# Nanobody designs against a sigma-54 modulation protein

The target is a sigma-54 modulation protein from Alphaproteobacteria, possibly a single domain of it.

Target sequence: MKMTDLRVRVTGRNLDVGETMRTKITEDLNRGIARYSSSRDGDAVVTLSKERHLYIVEILLHLDSKVSLEVKADAAEPHAAFAQALEKIEKRVRRTKRKLTDHHNSEKEKGLAAD

Starting nanobody, numbered sequentially along the chain: EVQLVESGGGLVQAGGSLRLSCAASGSIFSDSLLRWYRQAPGKQRELVASIFTARLTFYVDSVKGRFTISRDNAENTLYLQMNSLKPEDTAVYYCWDLDLSTSNKEYWGQGTQVTVSS

Structure prediction before any mutation:
Amino acid sequence: MKMTDLRVRVTGRNLDVGETMRTKITEDLNRGIARYSSSRDGDAVVTLSKERHLYIVEILLHLDSKVSLEVKADAAEPHAAFAQALEKIEKRVRRTKRKLTDHHNSEKEKGLAAD
Amino acid sequence: EVQLVESGGGLVQAGGSLRLSCAASGSIFSDSLLRWYRQAPGKQRELVASIFTARLTFYVDSVKGRFTISRDNAENTLYLQMNSLKPEDTAVYYCWDLDLSTSNKEYWGQGTQVTVSS
Repeated sequence: MKMTDLRVRVTGRNLDVGETMRTKITEDLNRGIARYSSSRDGDAVVTLSKERHLYIVEILLHLDSKVSLEVKADAAEPHAAFAQALEKIEKRVRRTKRKLTDHHNSEKEKGLAAD
Repeated sequence: EVQLVESGGGLVQAGGSLRLSCAASGSIFSDSLLRWYRQAPGKQRELVASIFTARLTFYVDSVKGRFTISRDNAENTLYLQMNSLKPEDTAVYYCWDLDLSTSNKEYWGQGTQVTVSS
């Protein structure tokens, strides 16, 4: 895994997560997120569960000392739930990184987040 | 089999502090995703904070800056330091453990009551 610094743990809550799904989650998360890390210390825990008719995916993420986030998404199928969770965490990582850059440059100004 | 026992709840005045503990038996916390949840009467149980490592943590916005989640793997104990308590923090607080090592099983404590009076 040449360029990836994100250590990913994938687990199920009373649900078996197959090796193909673990691999896909790990690859997609690294491709979407690891490039935003300013260090090699990023890690994530991805939890997949099923409640009634919905699959739920939760992602707990640490990219660096200032970026720690958790998102949750659900869908009727597990790959769709993960895709939604990944989209949410990517958007939040970008917004958080923009806010940190804007806040640092503007010195406490509560300006509009970079869009 | 893991058993989780919460302690440290009680009645406290607004602005006060409490420290919740969750002691585990039969599990090694070092490879667990740990959480505190809370549930006010008539409400759904909600996430408060999560921790996997000292730096892999998360807090919901309503408690950020006031609550600190931590763990002591040597003592198999999860903590929640609650400062600047508000009446809306009144709830039963639950410890949650997801064992990532071999079982991938989740465990719940039976809860400890926190009541914040004005």

All structures here are computed, and every statement about binding rests on prediction rather than measurement.

## 1. R55Q and L100Y

Q: The binder's R55, in CDR2, forms salt bridges with target D41 and D43 and a backbone hydrogen bond with H62. Its L100, in CDR3, lies against target R9 and T11. What follows from R55Q with L100Y?

A: The design is predicted to bind far more weakly, so the starting sequence remains the template. No reliable pose emerges. Glutamine lacks arginine's charge and tyrosine adds bulk, and either could be responsible.

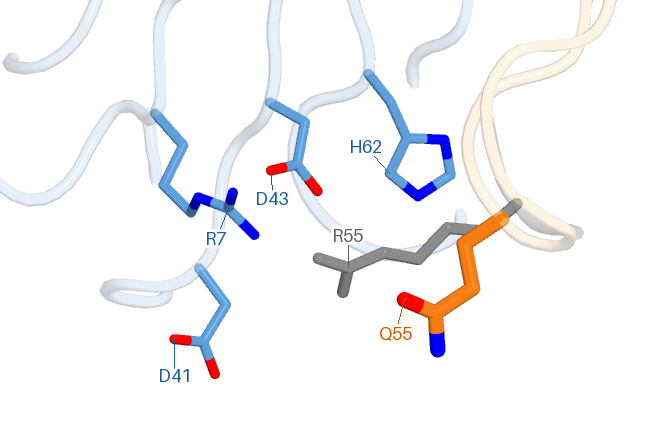
R55Q with target R7, D41, D43 and H62, showing the old side chain in gray, the new one in orange and target residues in blue. The close-ups each come from a single predicted structure, whose polar contacts are dashed; a bond that most other predictions lack is treated as absent in the text.

## 2. R35Y and F58V

Q: Binder R35, in CDR1, pairs with target E58 and E70, while binder F58, in CDR2, covers target L69 and E70. How do R35Y and F58V fare together?

A: The modelled interaction gets much weaker, and the nanobody's placement becomes uncertain. Losing both a positive charge and a broad ring probably strips support from around target E70, though the two effects cannot be separated.

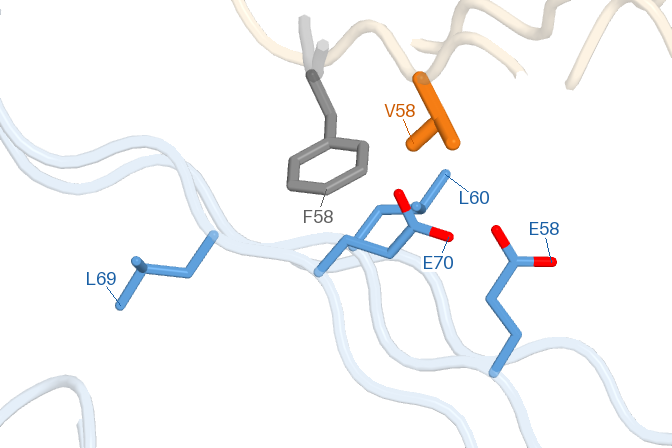
F58V with target E58, L60, L69 and E70.

## 3. R55L

Q: What if R55L alone replaces the binder arginine that meets target D41, D43 and H62?

A: The swap is expected to hurt badly, and it yields no dependable pose. Leucine offers neither charge nor side-chain hydrogen bonds, which likely makes it a poor partner for the target's aspartates.

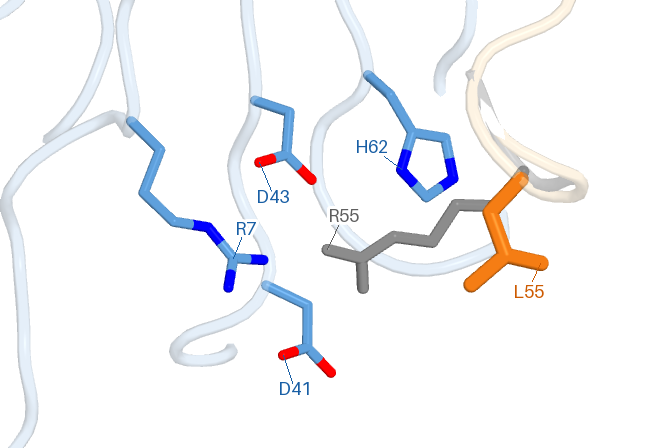
R55L with target R7, D41, D43 and H62.

## 4. L98F and E106D

Q: In the binder's CDR3, L98 rests against target R13, and E106 makes a salt bridge with R13 and a hydrogen bond to target N14. What do L98F and E106D do?

A: The pair is expected to enhance affinity and becomes the template. F98 touches target T11 as well as R13. The shorter D106 stays against R13 but loses both polar links. Binder L56 gains contact with target A44 and V45, and the backbone hydrogen bond of binder L100 moves from target R9 to T11. The ring's wider coverage may explain the gain, but neither swap is tested alone.

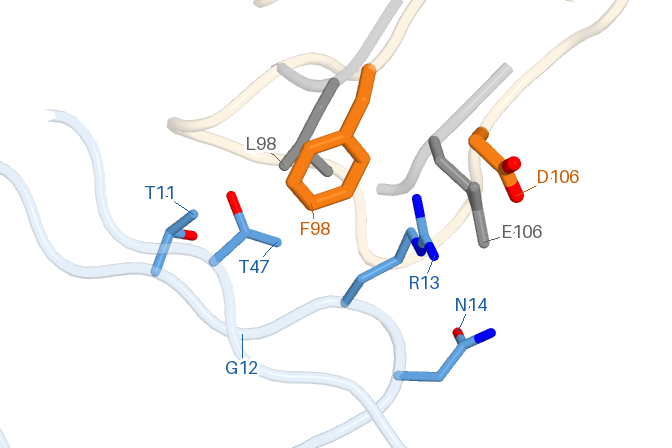
L98F and E106D with target T11, G12, R13, N14 and T47.

## 5. F52W and F58H

Q: In the binder's CDR2, F52 sits on target V45 and F58 on target L69 and E70. What happens with F52W and F58H?

A: This design ranks far worse, with no trustworthy pose. Tryptophan may be too large beside V45, or histidine too polar beside L69.

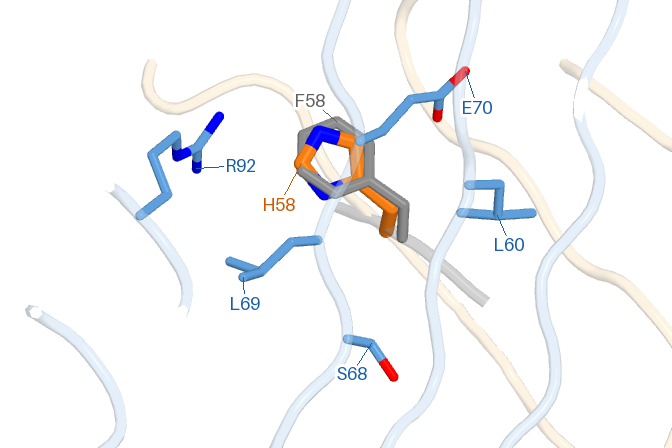
F58H with target L60, S68, L69, E70 and R92.

## 6. L56V and D106G

Q: Binder L56, in CDR2, nestles among target D43, A44, V45, L60, L61 and H62, and binder D106 touches target R13. What comes of L56V with D106G?

A: Predicted affinity falls sharply, and the binding position is unresolved. Valine may fill leucine's niche poorly, while glycine removes a side chain from beside R13 and could loosen CDR3.

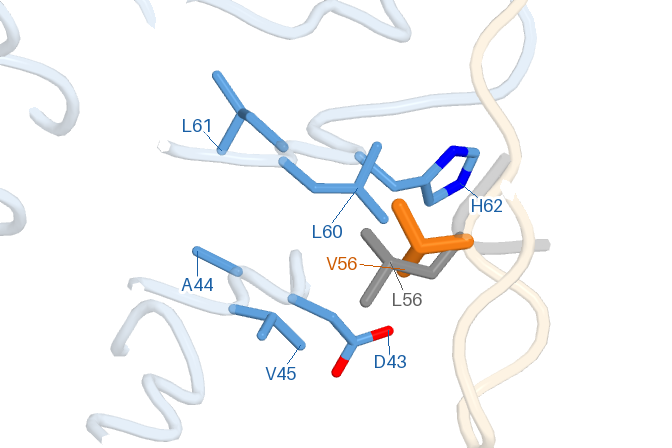
L56V laid onto the earlier design's pose, with target D43, A44, V45, L60, L61 and H62.

## 7. L100F

Q: Binder L100 touches target R9, T11 and V45, and its backbone hydrogen-bonds to T11. How does L100F compare?

A: It is predicted to bind much more weakly. F100 touches the same residues without the backbone hydrogen bond, although binder D106 gains a salt bridge with target R13. A rigid ring may keep the loop from settling against the target's strand.

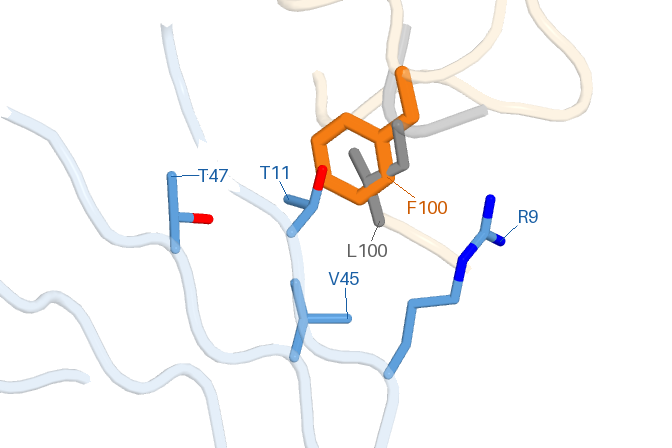
L100F with target R9, T11, V45 and T47.

## 8. S101K and D106E

Q: In the binder's CDR3, S101 only grazes target R9, and D106 leans on target R13. What is the effect of S101K with D106E?

A: The swaps are expected to reduce affinity greatly. K101 finds no lasting partner, while E106 restores the salt bridge with R13. Lysine's charge may be unwelcome near R9, but that is not isolated, and the restored bridge does not rescue the design.

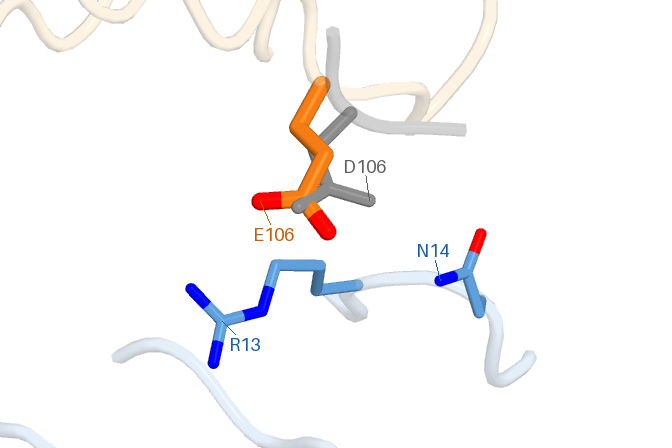
D106E with target R13 and N14.

## 9. F98Q and D106E

Q: Binder F98 covers target T11 and R13, and binder D106 also touches R13. Where do F98Q and D106E leave the design?

A: It ranks far below the template and lacks a convincing pose. Glutamine may be a poor substitute for the nonpolar surface of phenylalanine or leucine, although the swap at 106 could contribute.

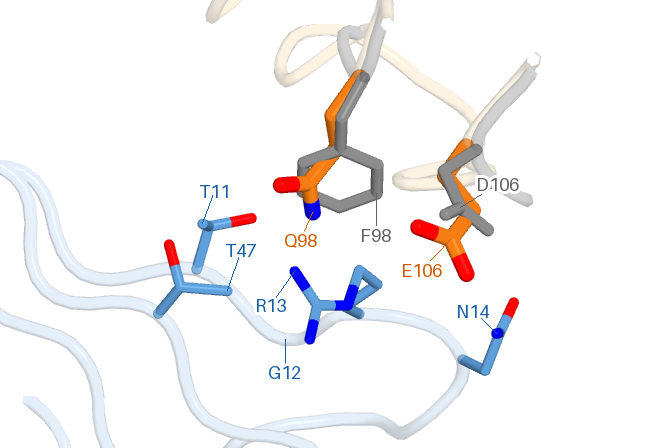
F98Q and D106E with target T11, G12, R13, N14 and T47.

## 10. R35Y and N104S

Q: Binder R35 bridges to target E58 and E70, while also lying near the like charge of target R13. Binder N104, in CDR3, brushes target R13 and N14. What about R35Y with N104S?

A: The modelled interaction is far weaker, with no settled placement. Both designs carrying R35Y fare poorly, suggesting that the salt bridges outweigh any repulsion from R13, though each includes another swap.

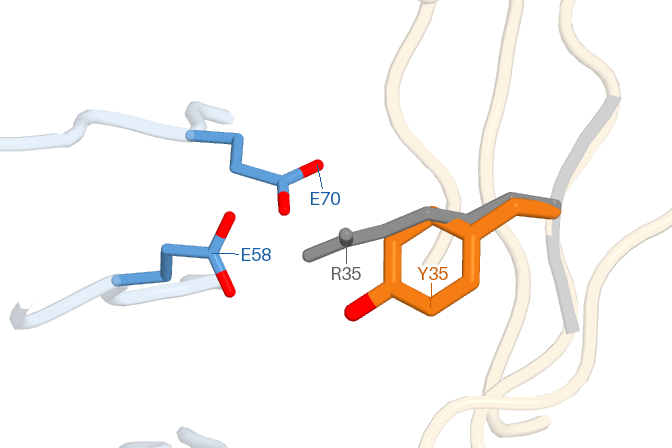
R35Y laid onto the earlier design's pose, with target E58 and E70.

## 11. D31W

Q: The binder's D31, in CDR1, forms a salt bridge with target R9. What does D31W do?

A: It is expected to hurt greatly, and the pose becomes unreliable. Tryptophan can stack against arginine, but here that apparently cannot replace a small, negatively charged partner.

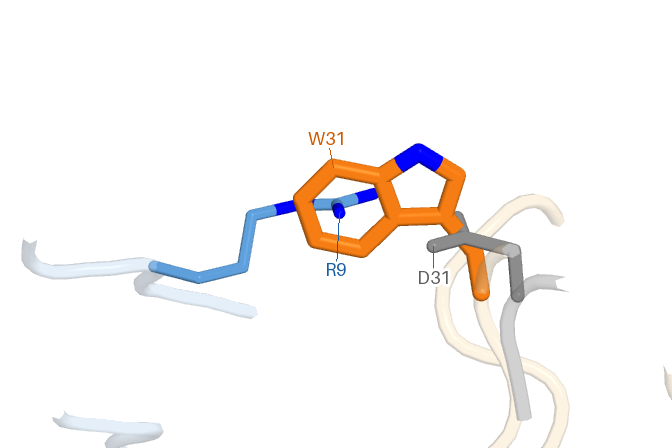
D31W laid onto the earlier design's pose, with target R9.

## 12. L33N and L56I

Q: Binder L33, in CDR1, lightly touches target T47 and L60, while binder L56 fills the niche by target V45, L60 and H62. How do L33N and L56I fare?

A: Much weaker binding is predicted, with no clear docking position. Isoleucine, like valine, branches close to the backbone and may fit the niche badly. The polar asparagine could also be at fault.

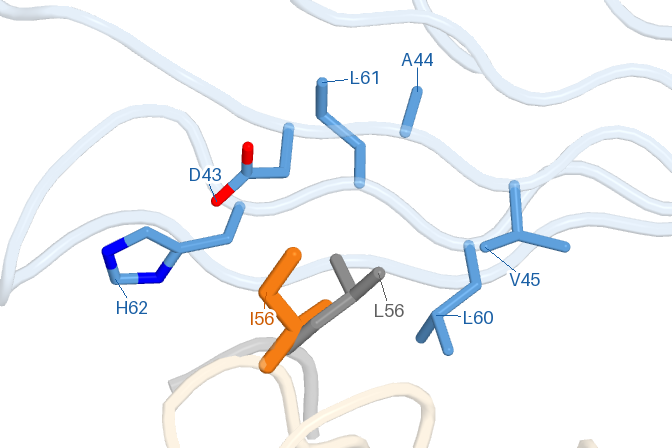
L56I laid onto the earlier design's pose, with target D43, A44, V45, L60, L61 and H62.

## 13. R55T

Q: In the template, binder R55 hydrogen-bonds to the backbone of target D41, forms a salt bridge with D43 and lies against H62. What changes with R55T?

A: The design ranks worse. T55 keeps the contact and backbone hydrogen bond with H62, but the links to D41 and D43 vanish, and binder L56 loses touch with target A44. Every replacement tried here is neutral and fares worse, so arginine's charge and reach probably matter.

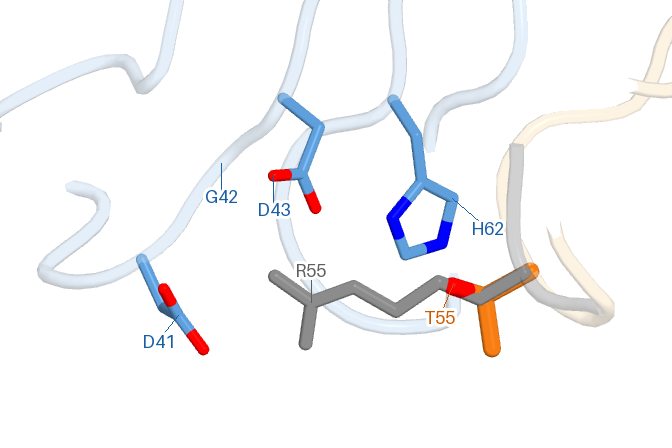
R55T with target D41, G42, D43 and H62.

## 14. L56Y

Q: Binder L56 sits between the target stretches D43 to V45 and L60 to H62. What is the result of L56Y?

A: The modelled interaction weakens drastically, and no credible pose is found. Tyrosine is probably too bulky. Together with the valine and isoleucine designs, this suggests that the niche prefers leucine's particular shape.

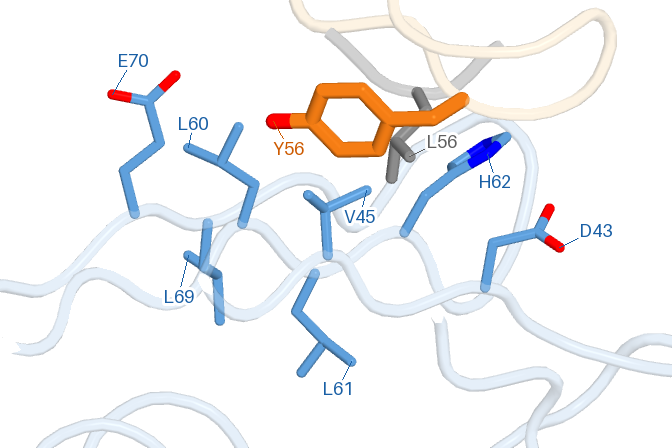
L56Y with target D43, V45, L60, L61, H62, L69 and E70.

## 15. L100M

Q: Binder L100 contacts target R9, T11 and V45, with a backbone hydrogen bond to T11. How does L100M perform?

A: It is predicted to bind more tightly and is carried forward as the template. M100 keeps those neighbors, and its backbone now bonds to R9. Binder D106 gains a salt bridge with target R13, while binder L56 loses contact with target A44 and V45. Flexible methionine may adapt to the strand while preserving the backbone bonding that phenylalanine loses.

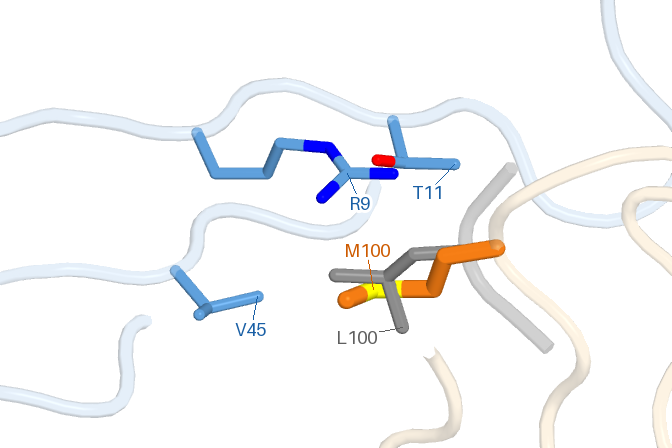
L100M with target R9, T11 and V45.

## 16. D31W

Q: Binder D31 still pairs with target R9 in the template containing M100. What does D31W do in this setting?

A: The swap is again expected to reduce affinity steeply, leaving the pose uncertain. The same result in both settings supports the inference that this salt bridge matters, though tryptophan's bulk may add to the cost.

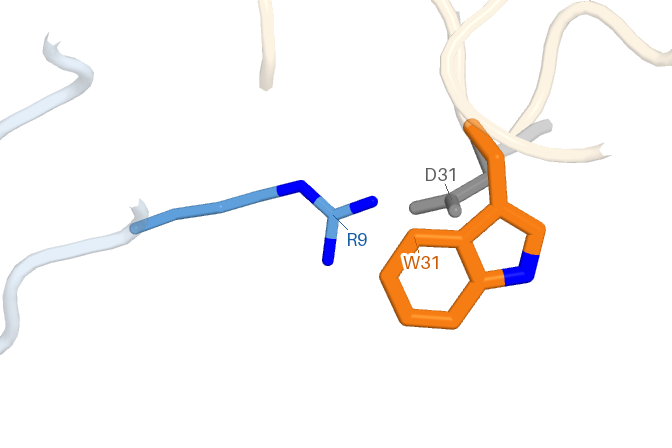
D31W with target R9.

## 17. F52Y and T57I

Q: In the binder's CDR2, F52 rests on target V45, and T57 makes only glancing contact with target L60 and S68. What follows from F52Y with T57I?

A: The pair is expected to help, and both swaps are kept. Y52 stays on V45 and adds a hydrogen bond to target R9, while I57 remains peripheral. The new hydroxyl is a plausible reason, but isoleucine's share is unknown.

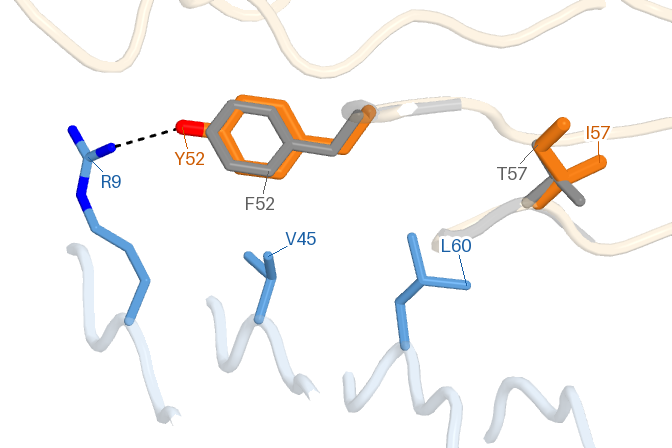
F52Y and T57I with target R9, V45 and L60.

## What this target wants

The best design carries F52Y, T57I, L98F, L100M and E106D. It ranks far above the starting nanobody, and its interface is predicted with confidence.

Final sequence: EVQLVESGGGLVQAGGSLRLSCAASGSIFSDSLLRWYRQAPGKQRELVASIYTARLIFYVDSVKGRFTISRDNAENTLYLQMNSLKPEDTAVYYCWDFDMSTSNKDYWGQGTQVTVSS

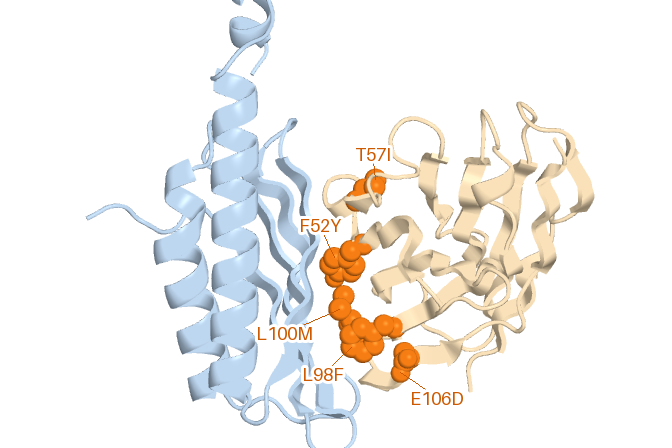
The whole final complex, with the target in pale blue, the binder in pale orange and the side chains that differ from the start as orange spheres.

The predictions favor complementary charges across the target's strands: binder D31 against target R9, binder R55 against target D41 and D43 and, with less direct evidence, binder R35 against target E58 and E70.

Between these, they favor closely fitted side chains. In CDR2, that means leucine at 56 beside target L60 and H62, phenylalanine at 58 over L69 and E70, and tyrosine at 52, which covers V45 and reaches R9. In CDR3, it means phenylalanine at 98 across target T11 and R13, and flexible methionine at 100 with its backbone bonded to R9. Binder W96 and D106 also touch R13, and a salt bridge from 106 appears optional.

The clearest things to avoid in these models are neutral replacements for binder R55, tryptophan at 31, tyrosine at 56 and phenylalanine at 100. Valine or isoleucine at 56, tyrosine at 35, valine or histidine at 58, glutamine at 98 and lysine at 101 also look unfavorable, but each is seen only alongside another swap.